# Reshaping an antibody Fv against a Ruminococcus phage terminase small subunit

The starting design was an antibody Fv set against helices and the C-terminal tail of a Ruminococcus phage terminase small subunit. All structures and binding outcomes here were predicted by computer, not measured.

Target: MAKTKKNLSELRKAVDSCEPAKRELGIKLLDQLEYMEDLLSEYQKKIKAEGAIIEATNGNGFTVKTEHPASKAYAALIGKYNAMAKTVEDIILDSLQKSEGDELLEFLGGAKR

Starting design: VH: QVQLVQSGAEVKKPGSSVKVSCKASGGTSRVYLYSWVRQAPGQGLEYLGWIAPINGVAKYNEKFKGRVTITADKSTSTAYMELSSLRSEDTAVYYCARWDFNIFTMEIDAYWGQGTMVTVSS VL: DVVMTQSPLSLPVTLGQPASISCRSSQSLLNSNGNNSLYWFQQRPGQSPRRLIYKASNRFSGVPDRFSGSGSGTDFTLKISRVEAEDVGVYYCMQNFTSPWTFGQGTKLEIK

Folding the sequences together gives this model.
């Protein structure tokens, strides 16, 4: 279940505080996550409107029931989305582990550094 | 959901120390901290300090001038608060609170322990 | 230290009517990302504090939608659209903008 709609603007701020090499990777991953969120939303709308099982004509001209192409695409993409989101989390956690300041407190809405 | 269970009530003499434990169960957040707050009888809430187990950073309310020490043990999911050189005005209910941050949704959750009564009397 | 001042300190309310609690900080709680480091907690009689609002206007998970927070900078408000019997207790604002974290004095909400 995709209940993890991200606040990508806040994640971009967290990534900006990371080391340069990890910051660059995090920004690229966040750009991809944004694009993937748009695709996932589009697929979900199509599935909701058309159903997860549709009728299609096979190569022999017969009607068969098959999985909606958007349902298959959604299933494949959500796994990749979640893996990429975890990589961004790991980048941020690594920065927090190395921090002497109160970056965690800033993350919770506390004081600036 | 996170549940916090604190150690039991204590009666202490002035000049001694107390160490209160706070054991967490549940929760899936990798980004969290523990804070400690006290409430004297009939009074409001007063902050003691916090600790972030991820990097071991702790911050304290300077009002206590080094009398408070906050630690955490990640292997047991337990936070501790020790208050030394106890005075009668330290009589209060001591609360731990845990703050969980979900970096994927940017939501914050906060959980409170049941409180630990510490009575300082001669 | 940042001083947090609540008003009123005692708030008798008729059941089903709205309630409003003010919290003022001695310095701005607005950080550079546009969030305010201001929180609201509820403490029912004989109980631990309970979460209500984070970052001035966001309800914690499980908090009824009759609770709402607003404000920015130094002036913040907690509103209860229709007070229920279970809302009796003391309400605290808290800042974690800077150390030490500080609380308002509390507002005791009572049913008339």
């Amino acid at each position: 279940m995709a209940k993890t709609k991200k606040n990508l603007s806040e994640l971009r701020k967290a990534v900006d505080s990371c080391e340069p090499a990890k910051r660059e990777l995090g920004i690229k991953l966040l750009d991809q996550l944004e694009y993937m969120e748009d695709l996932l939303s589009e697929y979900q709308k199509k599935i909701k409107a058309e159903g997860a099982i549709i009728e299609a004509t096979n190569g022999n001209g017969f009607t068969v029931k098959t999985e909606h192409p958007a349902s298959k695409a959604y299933a494949a993409l959500i796994g990749k989305y979640n893996a990429m989101a975890k990589t961004v989390e790991d980048i941020i956690l690594d920065s927090l582990q190395k921090s002497e300041g109160d970056e965690l407190l800033e993350f919770l809405g506390g004081a600036k550094r | 959901q996170v549940q916090l269970v604190q150690s039991g009530a204590e009666v202490k003499k002035p000049g001694s120390s107390v160490k209160v434990s706070c054991k967490a169960s549940g929760g899936t957040s990798r980004v969290y901290l523990y804070s400690w707050v006290r409430q004297a009888p009939g009074q409001g809430l007063e902050y003691l300090g916090w600790i972030a187990p991820i990097n071991g950073v702790a911050k304290y309310n300077e009002k206590f001038k080094g009398r408070v020490t906050i630690t955490a043990d990640k292997s047991t999911s337990t936070a501790y608060m020790e208050l030394s050189s106890l005075r009668s005005e330290d009589t209060a209910v001591y609360y731990c609170a845990r703050w969980d941050f979900n970096i994927f949704t940017m939501e914050i959750d906060a959980y409170w322990g049941q409180g630990t009564m510490v009575t300082v009397s001669s | 230290d940042v001083v947090m001042t609540q008003s009123p300190l005692s708030l008798p309310v008729t059941l089903g009517q709205p309630a409003s609690i003010s919290c003022r900080s001695s310095q701005s709680l607005l950080n550079s990302n546009g969030n305010n480091s201001l929180y609201w907690f509820q403490q029912r009689p004989g109980q631990s504090p309970r979460r209500l609002i984070y970052k001035a206007s966001n309800r914690f998970s499980g908090v009824p939608d009759r609770f709402s927070g607003s404000g920015s900078g130094t002036d913040f408000t907690l509103k209860i659209s229709r007070v229920e019997a279970e809302d009796v207790g003391v309400y605290y604002c808290m800042q974690n903008f800077t150390s030490p974290w500080t609380f308002g004095q509390g507002t005791k909400l009572e049913i008339k």

Numbering is sequential along each chain, and residues without a heavy-chain or light-chain label are the target's. The binder's H1 and H2 loops covered L93, L104 and L105, while H3 reached from N7 and L11 to E89, F107 and L108. The light chain hydrogen-bonded to the backbone from L108 to A111. Each candidate was built on, and compared with, the incumbent: the best design so far.

## Heavy-chain I to D at position 103 and F to S at position 104

The modelled interaction got weaker. The original H3 side chains had lain against L11, A85, E89 and F107, whereas the candidate could not be placed reliably. Losing hydrophobic surface and putting an acid near E89 were both plausible costs.

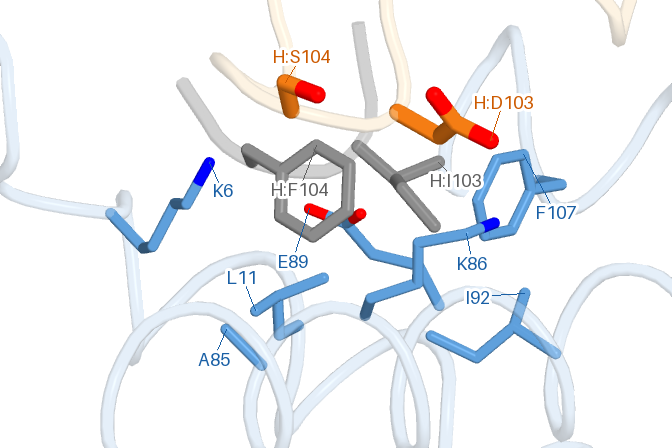
Heavy-chain I103 to D and F104 to S, with old side chains gray, new ones orange and target residues, including L11 and E89, blue. These views use one predicted model apiece and draw its polar contacts as dashes; the description keeps to bonds found in a majority of the models.

## Heavy-chain R to L at position 30 and I to Y at position 108

This pair weakened the modelled interaction. The H1 arginine had formed salt bridges with E89 and D90, which leucine cannot do, and the H3 isoleucine had touched L108. No dependable pose emerged, and neither swap could be blamed alone.

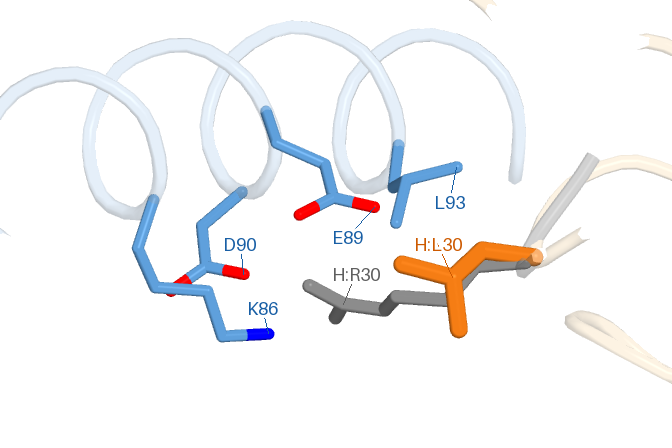
Heavy-chain R30 to L beside target K86, E89, D90 and L93.

## Heavy-chain R to I at position 30 and light-chain N to Q at position 31

The modelled interaction came out weaker, with the pose uncertain. The L1 asparagine had only grazed G109 and G110, so losing the arginine's salt bridges seemed the likelier cause, though it was not isolated.

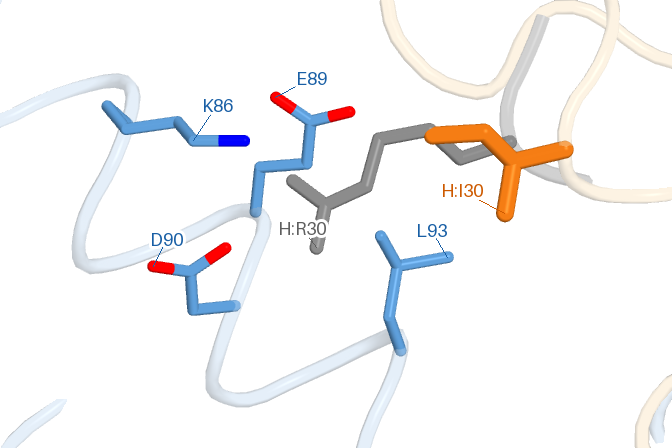
Heavy-chain R30 to I beside target E89, D90 and L93.

## Heavy-chain L to I at position 33 and I to W at position 108

The modelled interaction held about level, and the starting design stayed. In H1, isoleucine lost leucine's contacts with L104 and L108, while in H3, tryptophan still met L108. The contacts did not explain why the loss was tolerated.

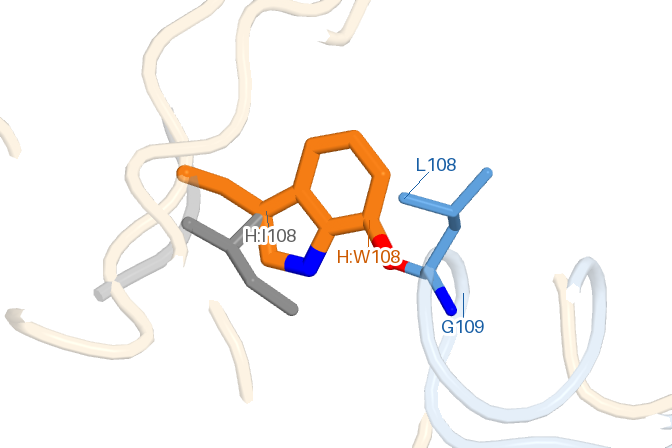
Heavy-chain I108 to W near target L108 and G109.

## Heavy-chain R to Y at position 30

Modelled strength hardly changed, so the swap was dropped. In a shifted pose, tyrosine touched L11 and hydrogen-bonded to E89. That bond, plus relief from arginine's like-charge neighbour K86, may have offset the missing salt bridges.

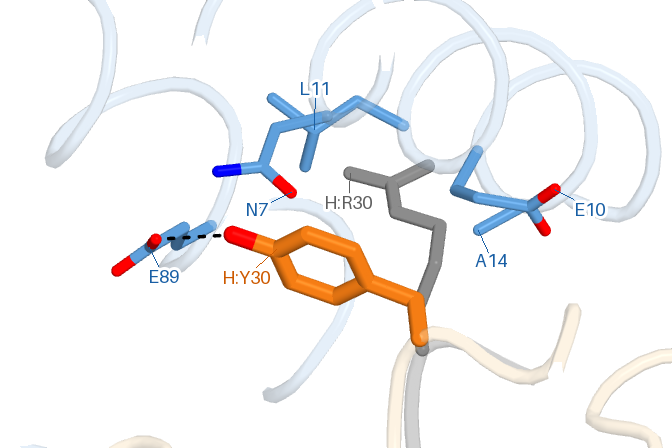
Heavy-chain R30 to Y near target L11 and E89, with the old binder overlaid on the new pose.

## Heavy-chain T to S at position 105 and light-chain Y to T at position 39

The modelled interaction got stronger, making this the incumbent. Where the H3 threonine had only brushed N7, serine formed a backbone hydrogen bond, and neighbouring binder residues reached L33, Y81 and L93. The light-chain swap gave up a bond to the L108 backbone. Perhaps H3 settled better, but the swaps came together.

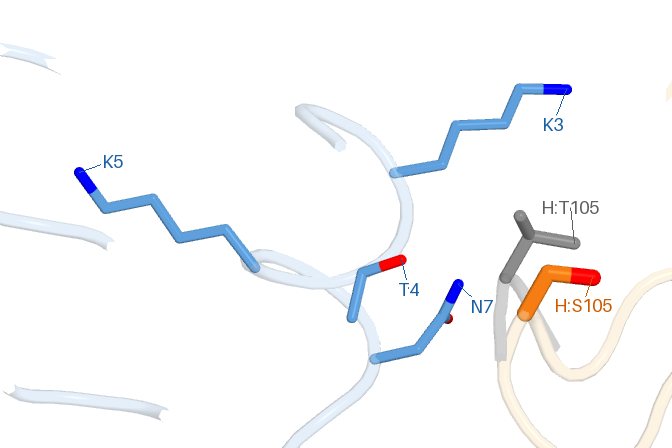
Heavy-chain T105 to S near target K3, T4 and N7.

## Heavy-chain V to Y at position 31 and light-chain N to R at position 33

The modelled interaction became far weaker. The H1 valine had nestled against L96 and L104, and the L1 asparagine against K13. With no reliable new pose, crowding by tyrosine and repulsion between arginine and K13 remained guesses.

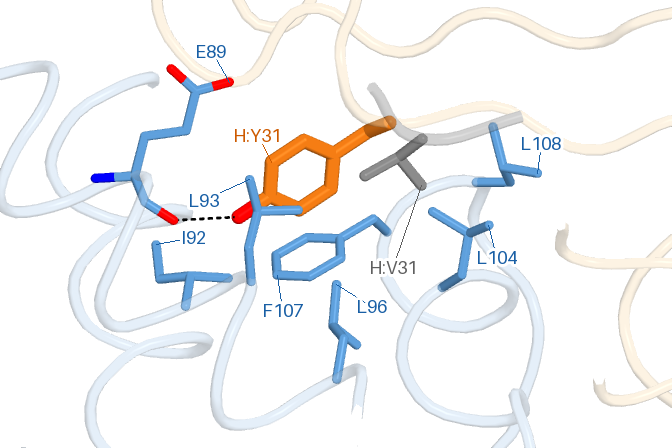
Heavy-chain V31 to Y among target L93, L96, L104 and F107.

## Heavy-chain N to Y at position 55

This swap left the modelled interaction weaker. The H2 asparagine had hydrogen-bonded to S99, including its backbone; tyrosine instead leaned on L96, G101 and L104. The new packing apparently did not repay those bonds and the contacts lost elsewhere.

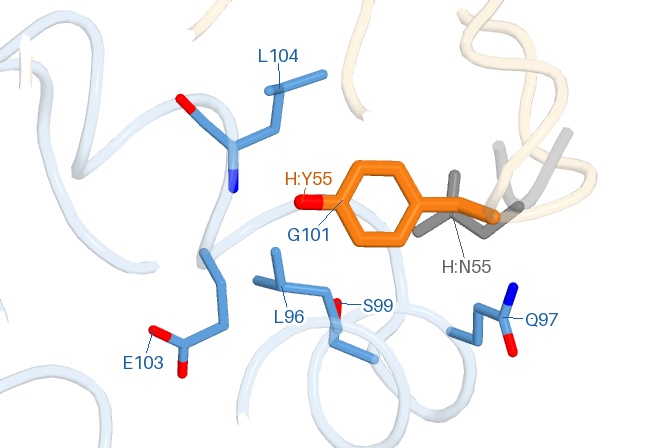
Heavy-chain N55 to Y near target L96, S99 and L104.

## Heavy-chain F to M at position 104

The modelled interaction grew stronger, and the swap was kept. Methionine retained L11 and A85 but traded L33 and Y81 for V88 and E89, while heavy-chain M106 gained L11. A flexible side chain probably fitted these helices better than a rigid ring.

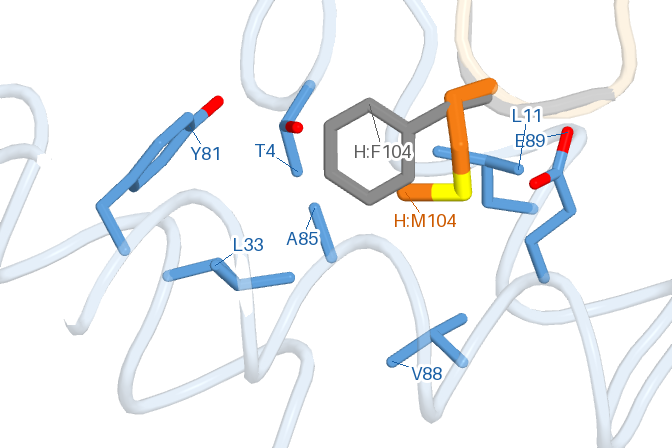
Heavy-chain F104 to M among target L11, A85, V88 and E89.

## Heavy-chain M to F at position 104 and S to T at position 105

These reversions made the modelled interaction far weaker. Phenylalanine missed V88 and E89, threonine lost the backbone bond with N7, and heavy-chain E107 lost its salt bridge to K3. Together the swaps seemed to loosen H3.

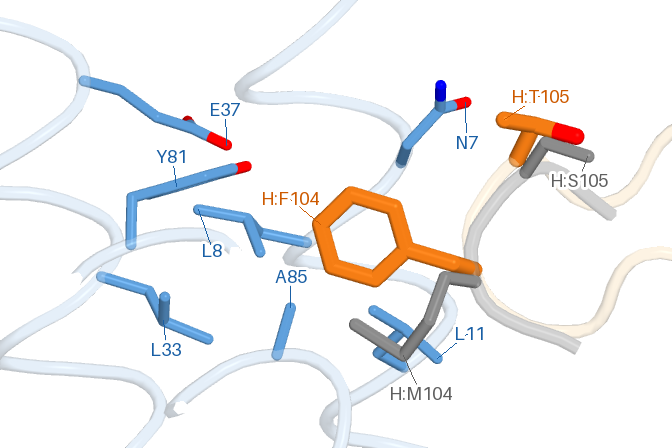
Heavy-chain M104 to F and S105 to T near target N7, L11 and A85.

## Light-chain S to Q at position 37 and W to F at position 101

The result was a weaker modelled interaction. In L1, glutamine touched G109 and G110 without serine's backbone bond. In L3, phenylalanine lost tryptophan's hold on L105 and L108, perhaps because the smaller ring fell short. Either loss could have mattered.

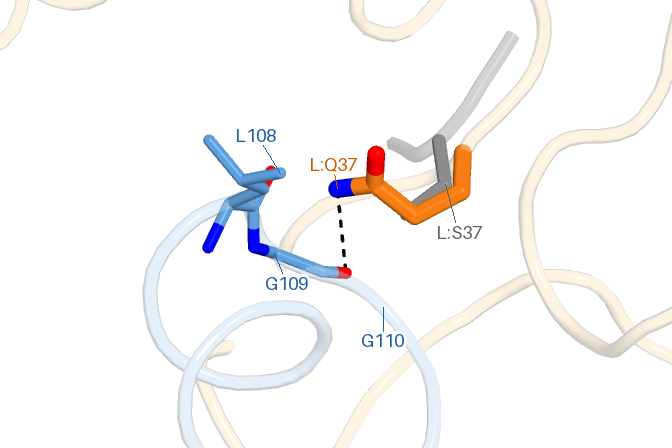
Light-chain S37 to Q beside target L108, G109 and G110.

## Heavy-chain I to V at position 108 and light-chain F to Y at position 97

The modelled interaction was essentially unchanged, and the incumbent stood. Both conservative swaps preserved their local contacts: valine with L108, and the L3 tyrosine with G110 and A111. The bond to A111 joined backbones, so it needed no particular side-chain group.

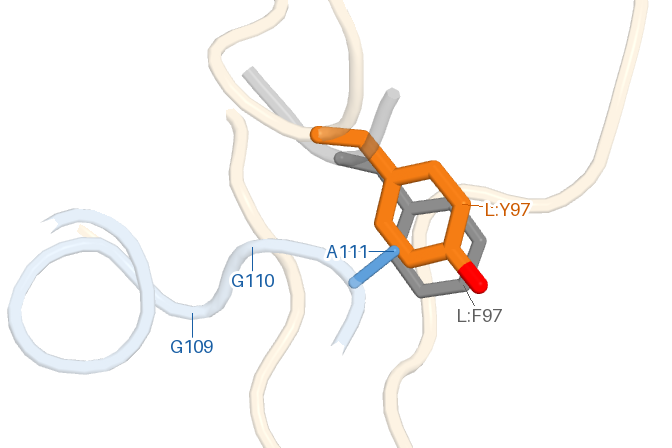
Light-chain F97 to Y beside target G110 and A111.

## Heavy-chain V to L at position 31 and light-chain S to A at position 37

The modelled interaction strengthened, and both swaps were carried forward. Leucine kept L96 and L104 and added L93 and F107, while alanine stayed against G109 without serine's hydrogen bond. Better filling of the hydrophobic patch was a plausible reason, though neither swap was tested alone.

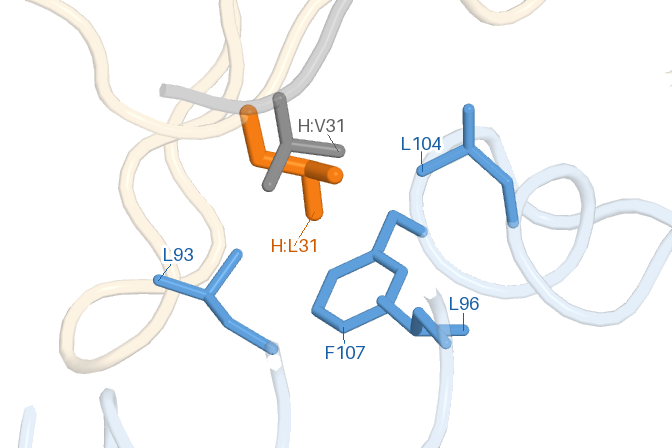
Heavy-chain V31 to L among target L93, L96, L104 and F107.

## Light-chain L to V at position 30 and T to Y at position 39

The modelled interaction stayed much the same, so neither L1 swap was kept. Neither leucine nor valine steadily touched the target. Tyrosine regained its bond to the L108 backbone, but light-chain N96 lost its own, suggesting an even trade.

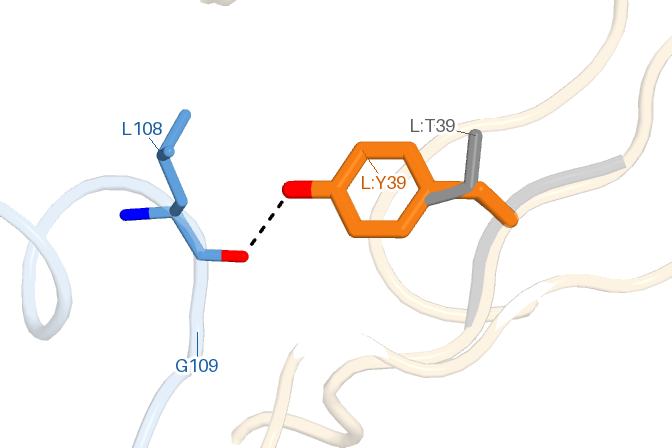
Light-chain T39 to Y near target L108 and G109.

## Heavy-chain F to R at position 101

Here the modelled interaction got weaker. The H3 phenylalanine had rested on L104, F107 and L108. Arginine gained a salt bridge to E10 and a bond to the F107 backbone, but dropped L104. Placing a charge in such hydrophobic surroundings probably cost more than those bonds returned.

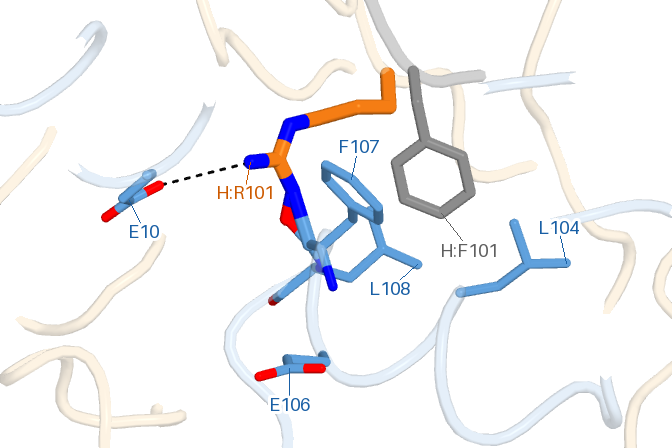
Heavy-chain F101 to R near target E10, L104, F107 and L108.

## Light-chain T to Y at position 39

The modelled interaction roughly matched that of the incumbent, which stayed. Tyrosine again replaced light-chain N96 in bonding to L108. This indifference hinted that the earlier paired gain owed more to heavy-chain S105 than to light-chain T39.

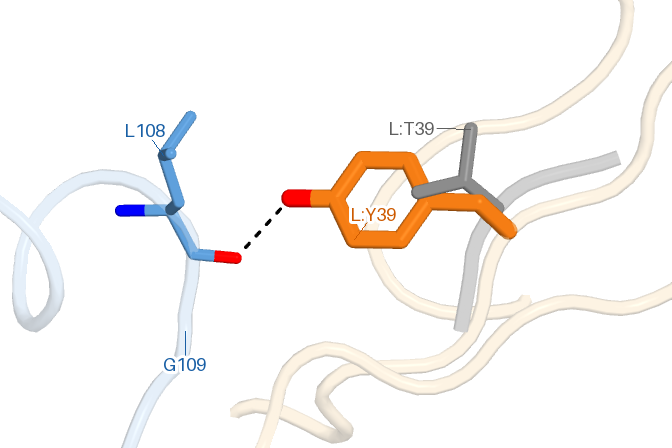
Light-chain T39 to Y beside target L108 and G109.

## Heavy-chain M to F at position 104 and S to T at position 105

On the newer incumbent, this pair weakened the modelled interaction. Phenylalanine exchanged V88 for L33 and Y81, but this time E89 stayed in contact and threonine kept the N7 bond. That may explain why the drop was smaller than before.

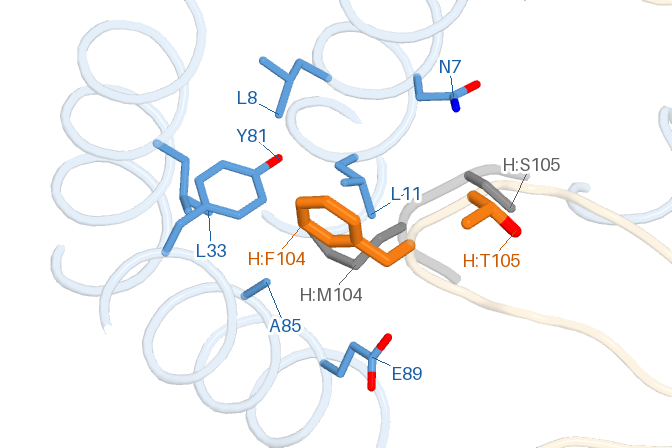
Heavy-chain M104 to F and S105 to T near target N7, Y81 and E89.

## The final design and what this target wants

The best design was the candidate that introduced heavy-chain L31 and light-chain A37, on top of heavy-chain M104 and S105 and light-chain T39. Its modelled interaction was far stronger than the starting design's, though the predicted interface was only moderately confident.

Final design: VH: QVQLVQSGAEVKKPGSSVKVSCKASGGTSRLYLYSWVRQAPGQGLEYLGWIAPINGVAKYNEKFKGRVTITADKSTSTAYMELSSLRSEDTAVYYCARWDFNIMSMEIDAYWGQGTMVTVSS VL: DVVMTQSPLSLPVTLGQPASISCRSSQSLLNSNGNNALTWFQQRPGQSPRRLIYKASNRFSGVPDRFSGSGSGTDFTLKISRVEAEDVGVYYCMQNFTSPWTFGQGTKLEIK

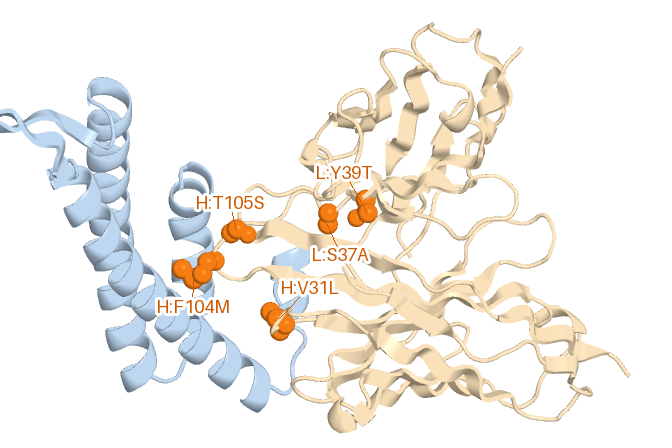
The final complex, with the target pale blue, the binder pale orange and side chains changed from the start as orange spheres.

The predictions favored well-fitted hydrophobic side chains on the target's helices: heavy-chain L31, F101 and I103 across the L93, L104 and F107 patch, flexible heavy-chain M104 by L11 and V88, and light-chain W101 on L105 and L108. Around that core, they favored small polar residues, with heavy-chain N55 bonding to S99 and heavy-chain S105 to N7. Heavy-chain position 30 accepted arginine or tyrosine, both able to bond to E89, and light-chain position 37 fared best in candidates that kept it small.

The predictions argued against arginine at heavy-chain position 101 and tyrosine at heavy-chain position 55. Less certainly, since those swaps were paired, they disfavored polar residues at heavy-chain positions 103 and 104, a large ring at heavy-chain position 31 and aliphatic residues at heavy-chain position 30.